# Mutating a minibinder against FliW

The starting design is a helical minibinder of 90 residues that rests against the flagellar assembly factor FliW from an unclassified Candidatus Rokubacteria organism. All structures and binding outcomes here come from computation, and none has been measured.

Target sequence: MTTVSASQLVYRSPKLGDVPYAPDDVLRFPQGLPGFERLREFLLVTRDECAPFIFLASLEDPTVALPLLPLPAAALHLEAPSAALVPLGETRAATVGYYAVVTIGPGAREITVNLRAPVVVNLDTRRGCQVILPDETLPLAAPLRV

Starting binder: MSKLLKKAKRLAKEALKEIEEAKKSSEPVAPLIAAYLKYTMLEDTYEKLEDDEEEQKIVEEYLEELEEKLDKVVDKKYEEKLEKFVKFFS

In silico complex, binder last:
């Protein structure tokens, strides 16, 4: 038996390499993302050496891969407004994943995460969007080093 | 007590628990990141309380305690993990 089954799809990325996936792994972003409104289909890609960070990789433009940090939404008290979740389909709190977009600053020594506008994914319907949260105490660029 | 201060007290208490979890865990990076995120949320809360010096002082005390405890728990493994991620993405 080969390492890649006959029915398995492969995403090919200059940065992430070859990533096997199934059709059910595909996330749909009906509104795209800010700055990438035309890109609608993505994968969440992990690498052991980058844990806990992951990548939102575009199937439509392989040069686009956004680093994300999965968030413990309950522990951080993150709650997207119900209206923002409607396009993602029926949701229950346990099925919604929150992911902060990660930015590396000009010195490459500063990692910031956007807690105010996370990527939000309905894990049952596999639809996602970027949402601005109403809690004004959430920083747009939270550093990971004090 | 304002809403902001009540939230700050909760965040500080939860961050302290995450620091204790990191001390006991074979996988401390995730709880340390959560604690750092809450530290940053507390800094933002401090700035938003600029018109209330008494509440700002309370939040400042939370920040000082968390910073001291984070400094004692953060180790080379945490720093190396972040550096590897930066190098991979760069």
């Amino acid at each position: 038996m080969t390492t890649v089954s006959a029915s398995q799809l492969v995403y090919r990325s200059p940065k992430l390499g070859d990533v096997p996936y199934a059709p059910d792994d595909v996330l749909r972003f009906p509104q795209g993302l800010p700055g990438f409104e035309r890109l609608r289909e993505f994968l969440l890609v992990t690498r052991d050496e980058c844990a806990p960070f992951i990548f939102l990789a575009s199937l439509e433009d392989p040069t686009v891969a956004l680093p994300l940090l999965p968030l413990p939404a309950a522990a951080l008290h993150l709650e997207a407004p119900s209206a923002a979740l409607v396009p993602l389909g029926e949701t229950r709190a346990a099925t919604v994943g929150y992911y902060a977009v990660v930015t590396i600053g000009p010195g490459a020594r500063e990692i910031t995460v956007n807690l105010r506008a996370p990527v939000v994914v309905n894990l049952d319907t596999r639809r996602g969007c970027q949402v601005i949260l109403p809690d004004e105490t959430l920083p747009l660029a939270a550093p990971l080093r004090v | 007590m304002s809403k902001l201060l009540k939230k700050a007290k909760r965040l500080a208490k939860e961050a302290l628990k995450e620091i204790e979890e990191a001390k006991k865990s074979s996988e401390p990076v995730a709880p340390l990141i959560a604690a750092y995120l809450k530290y940053t949320m507390l800094e933002d809360t401090y700035e938003k309380l600029e018109d209330d010096e008494e509440e700002q002082k309370i939040v400042e005390e939370y920040l000082e305690e968390l910073e001291e405890k984070l400094d004692k728990v953060v180790d080379k493994k945490y720093e190396e993990k972040l550096e590897k991620f930066v190098k991979f993405f760069s």

Binder helix 2 lays L37, T40 and M41 across a surface that includes target L76, L115 and P139. Helix 4 sets L82, F85, V86, F88 and F89 against a hydrophobic patch around target F53, F55, I104 and I111. Helix 1 adds polar contacts with target H77, D135 and T137.

Each candidate is made from the best design so far, called the incumbent, and compared with it.

## Y36Q

Q: What happens when glutamine replaces Y36 in binder helix 2?

A: Predicted binding is unchanged, and the starting design remains the incumbent. Tyrosine lies against target R145. Glutamine keeps that contact and adds a hydrogen bond to the R145 backbone, while binder K81 loses its hold on target A51. The gain and the loss may offset each other.

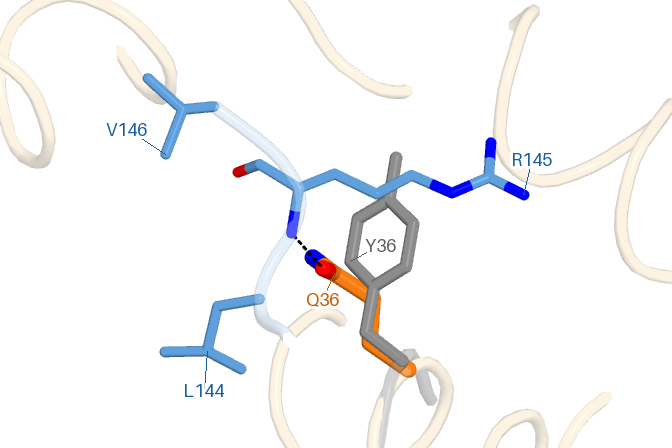
Y36Q beside target L144, R145 and V146, with the old side chain in gray, the new one in orange and target residues in blue. These views use one predicted model apiece and draw its polar contacts as dashes; a bond that most other predictions lack is treated as absent in the text.

## K84R

Q: Does it matter whether lysine or arginine occupies binder position 84, in helix 4?

A: K84R is predicted to be neutral and is not kept. Lysine only grazes target E49, whereas the broader arginine settles against it, though without a salt bridge. Elsewhere, binder M41 parts from target L115, and binder K81 loses its hydrogen bond to target A51.

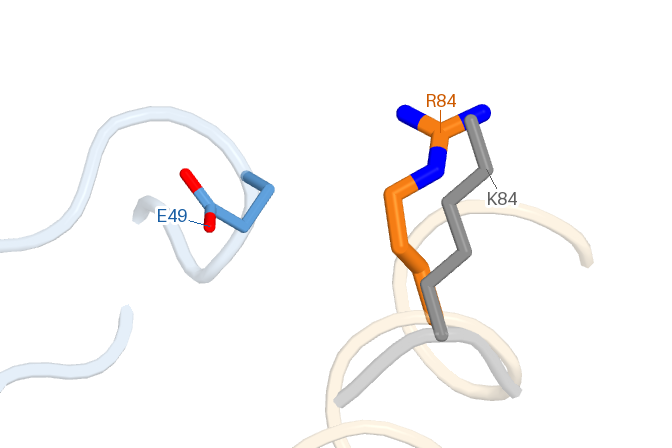
K84R next to target E49.

## D44E

Q: D44E lengthens an acidic side chain in binder helix 2 by one carbon. How does it fare?

A: Predicted binding is improved, and this candidate becomes the incumbent. Aspartate meets only target T137, while glutamate also reaches P139 in the same loop. Binder Y36 gains contact with target L144, and binder E79 forms a salt bridge with target R145. The extra reach may help the binder sit more closely along this stretch.

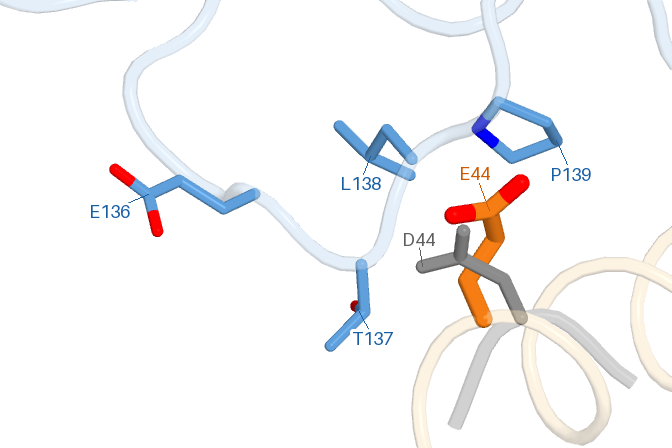
D44E along the target loop from E136 to P139.

## R10G

Q: What follows when R10G removes a side chain from binder helix 1?

A: The mutation is predicted to be harmless, but the incumbent stays. Arginine leans on target H77 and hydrogen-bonds to it, while glycine makes no lasting contact. That bond may contribute little, or new contacts may compensate, including those of binder I33 with target F53 and L144.

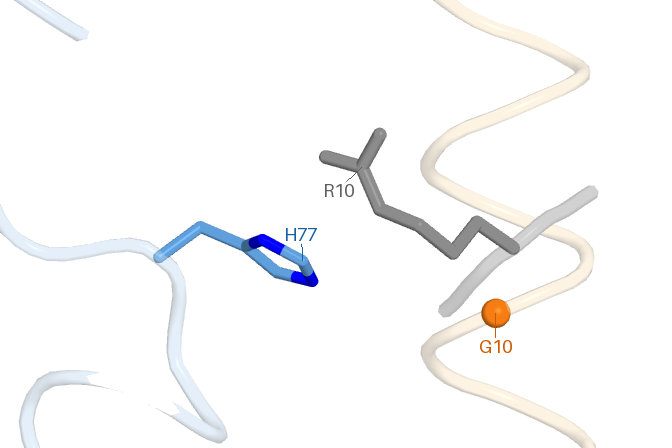
R10G near target H77.

## E79N

Q: How does the design respond to uncharged asparagine in place of E79 in helix 4?

A: Predicted binding is unchanged, so E79 is retained. The glutamate's salt bridge with target R145 disappears, and asparagine finds no stable partner. Since that bridge arrived with D44E, it is unlikely to be the main source of the earlier improvement.

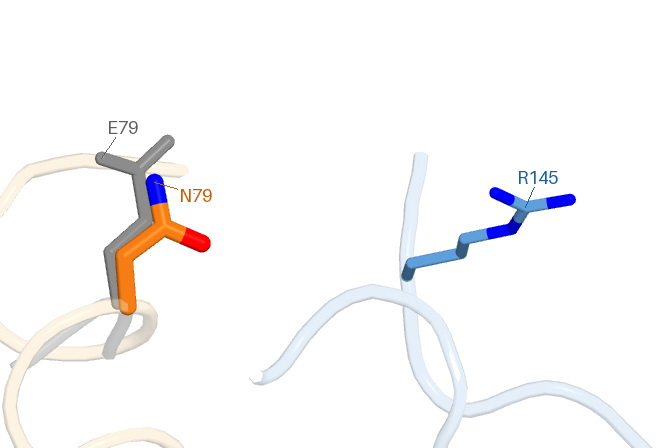
E79N beside target R145.

## F85Y

Q: F85Y adds a hydroxyl to an aromatic ring in binder helix 4. What is the effect?

A: The candidate underperforms in silico and is set aside. Phenylalanine nestles among target C50, F53, F55, P67, V102 and I104. Tyrosine keeps C50 and F53, meets P52 and hydrogen-bonds to the A51 backbone, but loses the rest. Burying a hydroxyl among nonpolar groups is costly, so the ring probably gives up its seat to find a polar partner.

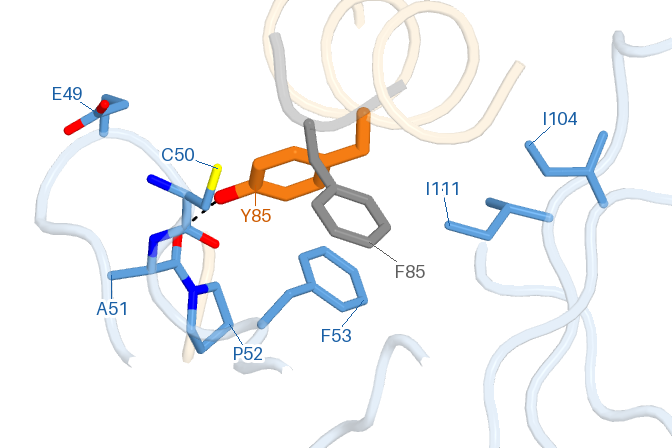
F85Y with target E49 through F53, I104 and I111.

## M41I

Q: How does isoleucine compare with methionine at position 41 of binder helix 2?

A: M41I is predicted to be beneficial and joins D44E in the incumbent. Isoleucine preserves methionine's contacts with target L115 and L138 and adds T137. It branches close to the backbone and is less flexible, which may suit this site. Binder Y36 also gains a hydrogen bond to the backbone of target R145.

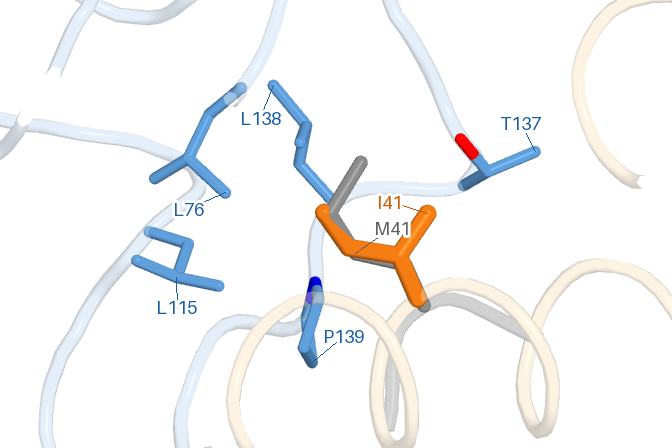
M41I among target L76, L115, T137, L138 and P139.

## I41L

Q: What if the binder's new I41 becomes its isomer, leucine?

A: Predicted binding is reduced, and isoleucine stays. Where isoleucine sits firmly against target L115, T137 and L138, leucine only brushes L76, L115, L138 and P139. The two are alike in size and hydrophobicity, so the position of the branch is the likely cause.

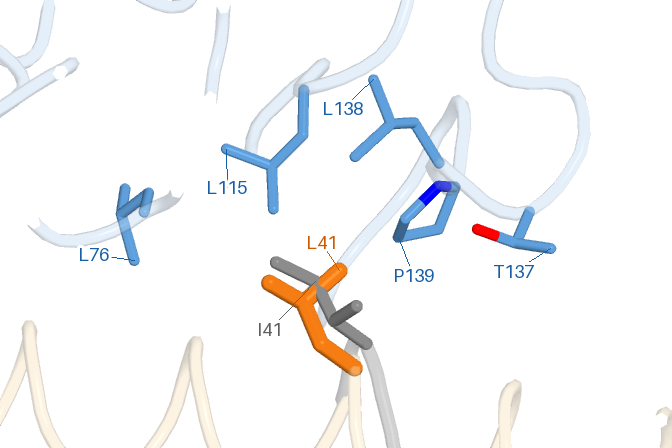
I41L among target L76, L115, T137, L138 and P139.

## V86A

Q: V86A trims a nonpolar side chain in binder helix 4 to a methyl group. What results?

A: This candidate outperforms the incumbent in silico and replaces it. Valine touches target I104, A108 and I111, and alanine keeps A108 and I111. Farther away, target V146 trades binder V74 for Y39 and E67. The contacts do not clearly explain the gain, though a smaller residue may let the helix settle more comfortably.

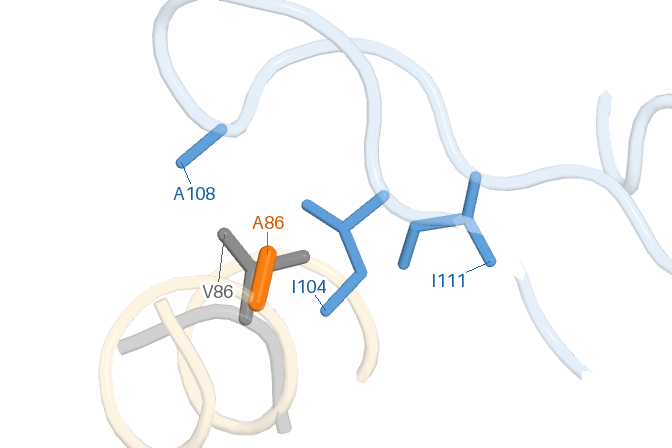
V86A facing target I104, A108 and I111.

## L82F

Q: What does phenylalanine do in place of L82 in binder helix 4?

A: It is predicted to be neutral, and leucine is kept. Both residues contact target F53 and L144, but the ring exchanges I111 for P52 and V146. This part of the hydrophobic surface seems to accommodate either shape.

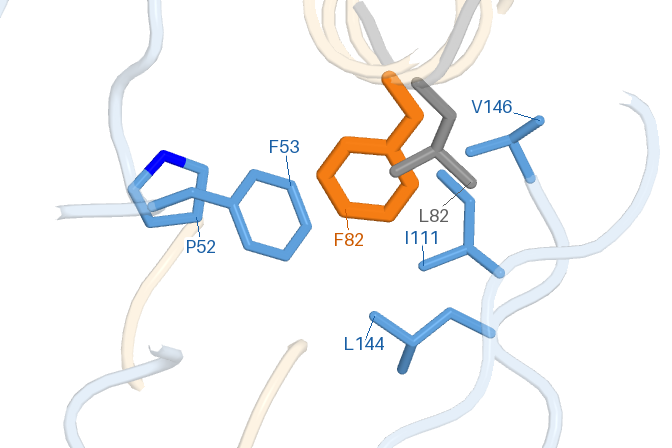
L82F with target P52, F53, I111, L144 and V146.

## E14Q and T40A

Q: What is the combined effect of E14Q in binder helix 1 and T40A in helix 2?

A: The pair is computed to be favorable, and both mutations enter the incumbent. Position 14 only skims target A75, before and after. At position 40, alanine keeps threonine's contact with target A142 but loses P143, while nearby binder L37 gains target L69. Less bulk at 40 or the loss of charge at 14 could help, but neither mutation is tested alone, so neither can take the credit.

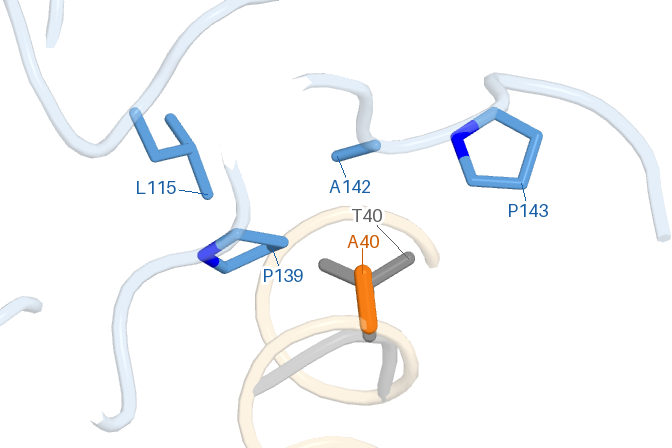
T40A near target L115, P139, A142 and P143.

## F88K

Q: F88K swaps an aromatic ring in binder helix 4 for a charged chain. How does the candidate compare?

A: Predicted binding is unchanged, and the incumbent keeps F88. Phenylalanine lies against target K15, L16, C50 and F55, and its backbone hydrogen-bonds to K15. Lysine gives these up for a salt bridge with target E49. Either the bridge compensates, or the ring contributes less than its contacts suggest.

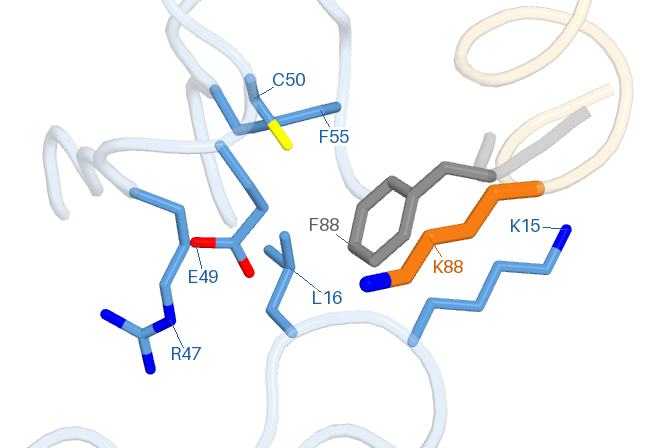
F88K with target K15, L16, R47, E49, C50 and F55.

## Y36K and L37I

Q: What comes of changing neighbors in binder helix 2 together, with Y36K and L37I?

A: The pair is predicted to be neutral and is not carried forward. Lysine holds on to target L144 but loses tyrosine's contact and hydrogen bond with R145. Isoleucine retains target L115 but not leucine's contact with L69. Together with Y36Q, this suggests that position 36 does not need a ring.

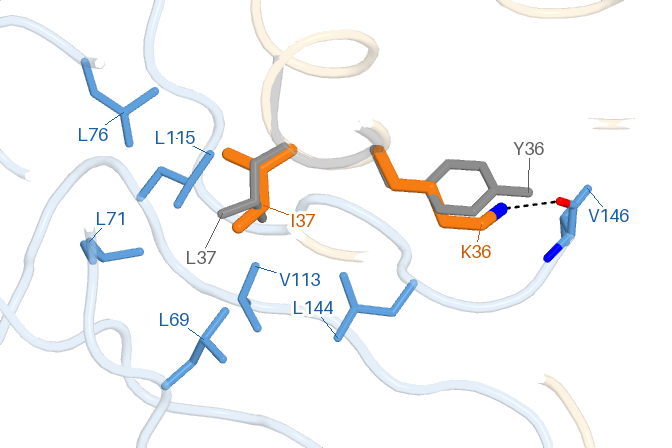
Y36K and L37I amid target L69, L71, L76, V113, L115, L144 and V146.

## L11M

Q: How does the design do with methionine instead of L11 in helix 1?

A: L11M leaves predicted binding unchanged, and the incumbent stands. Leucine lightly touches target A75 and H77, while the longer methionine rests against L76. The added nonpolar contact is apparently too minor to matter.

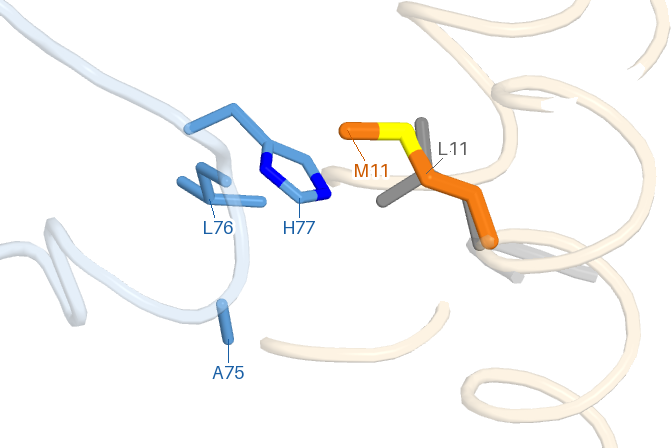
L11M beside target A75, L76 and H77.

## E44R

Q: E44R reverses a charge in binder helix 2. What is the outcome?

A: The reversal is predicted to be harmless, though glutamate stays. Arginine maintains the contacts with target T137 and P139 and adds a hydrogen bond to the E136 backbone. Since glutamate and arginine fare alike, and the shorter aspartate trails glutamate, reach probably matters more here than charge.

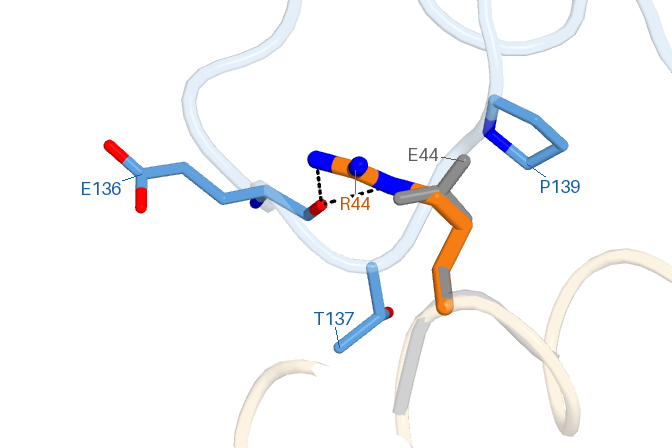
E44R alongside target E136, T137 and P139.

## T45I and E79L

Q: T45I in binder helix 2 and E79L in helix 4 both introduce nonpolar side chains. What do they do together?

A: They are predicted to be neutral, and neither is adopted. Isoleucine turns threonine's glancing touch on target T137 into a fuller contact. Leucine loses glutamate's salt bridges with target R109 and R145 and hardly reaches the latter. The effects could cancel, although E79N already suggests that this charge is dispensable.

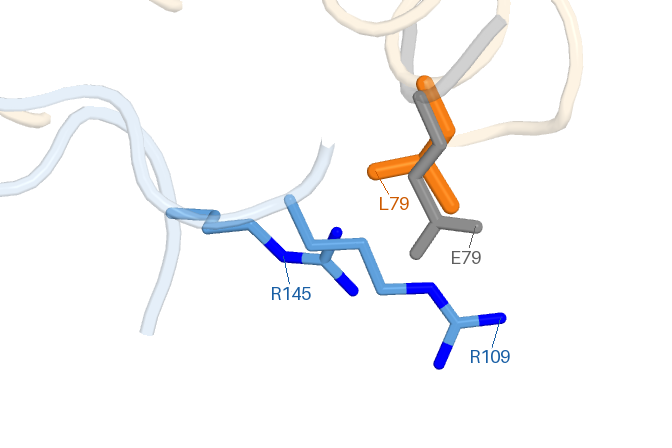
E79L near target R109 and R145.

## F88Q

Q: What happens with polar, uncharged glutamine at binder position 88?

A: F88Q is predicted to be harmless, with no change of incumbent. Glutamine makes no persistent contact, but binder F89 picks up target L16 and C50, former partners of F88, while losing P67 and its hydrogen bond to K15. The neighbor may partly cover for the missing ring. A salt bridge like lysine's thus appears unnecessary for tolerating the loss of F88.

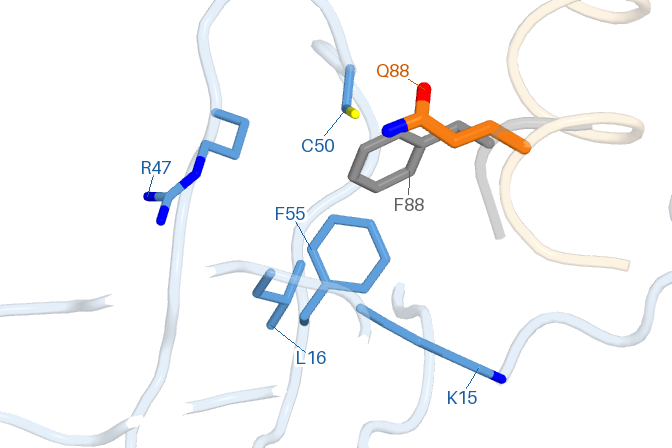
F88Q with target K15, L16, R47, C50 and F55.

## F85E

Q: What happens with negatively charged glutamate at binder position 85?

A: F85E is predicted to be strongly deleterious and is rejected. The ring's contacts with target C50, F53, F55, P67 and I104 vanish, glutamate establishes none of its own, and the binder shifts on the target. Burying a charge in this nonpolar site is probably too costly. Along with F85Y, this points to F85 as an anchor.

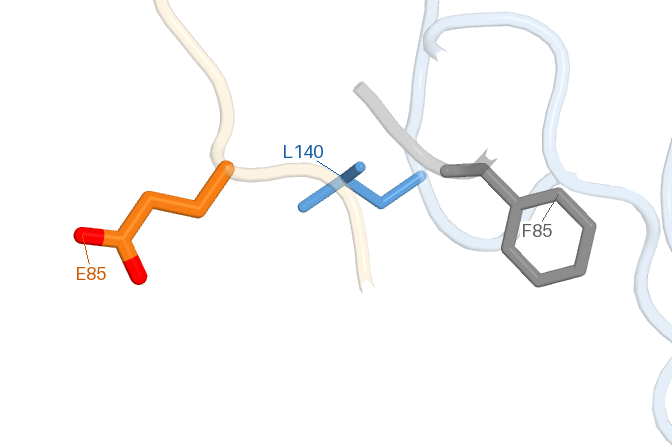
F85E with the old binder superimposed on the new pose and target L140 drawn.

## The resulting design

The best design carries E14Q, T40A, M41I, D44E and V86A. Its predicted binding is greatly improved over the start, and its interface is modelled with confidence.

Final binder: MSKLLKKAKRLAKQALKEIEEAKKSSEPVAPLIAAYLKYAILEETYEKLEDDEEEQKIVEEYLEELEEKLDKVVDKKYEEKLEKFAKFFS

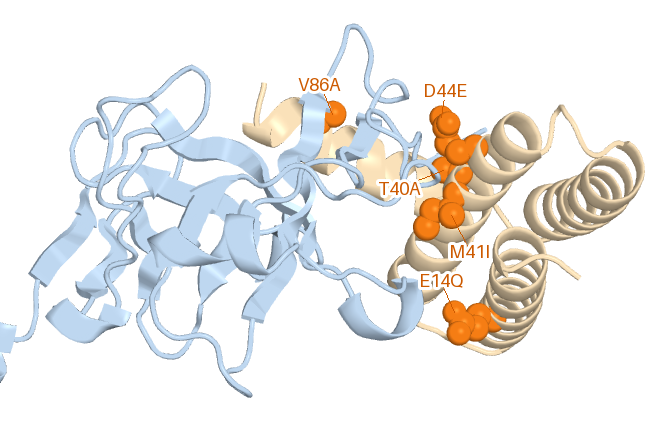
The whole final complex, with the target in pale blue, the binder in pale orange and side chains that differ from the start as orange spheres.

## What FliW wants from a binder

The predictions favor phenylalanine at binder position 85, seated among target F53, F55, P67 and I104, with a small alanine beside it at 86. In helix 2, they favor isoleucine at 41 against target L115, T137 and L138, and a long side chain of either charge at 44 that reaches target P139. Alanine at binder position 40 and glutamine at 14 are supported only as a pair.

Binder positions 10, 11, 36, 37, 45, 79, 82, 84 and 88 tolerate the substitutions tried, and an extra hydrogen bond or salt bridge is no guarantee of better predicted binding. The choices to avoid, by these predictions, are leucine or methionine at 41, aspartate at 44, valine at 86 and, above all, a polar group at 85, especially a negative charge.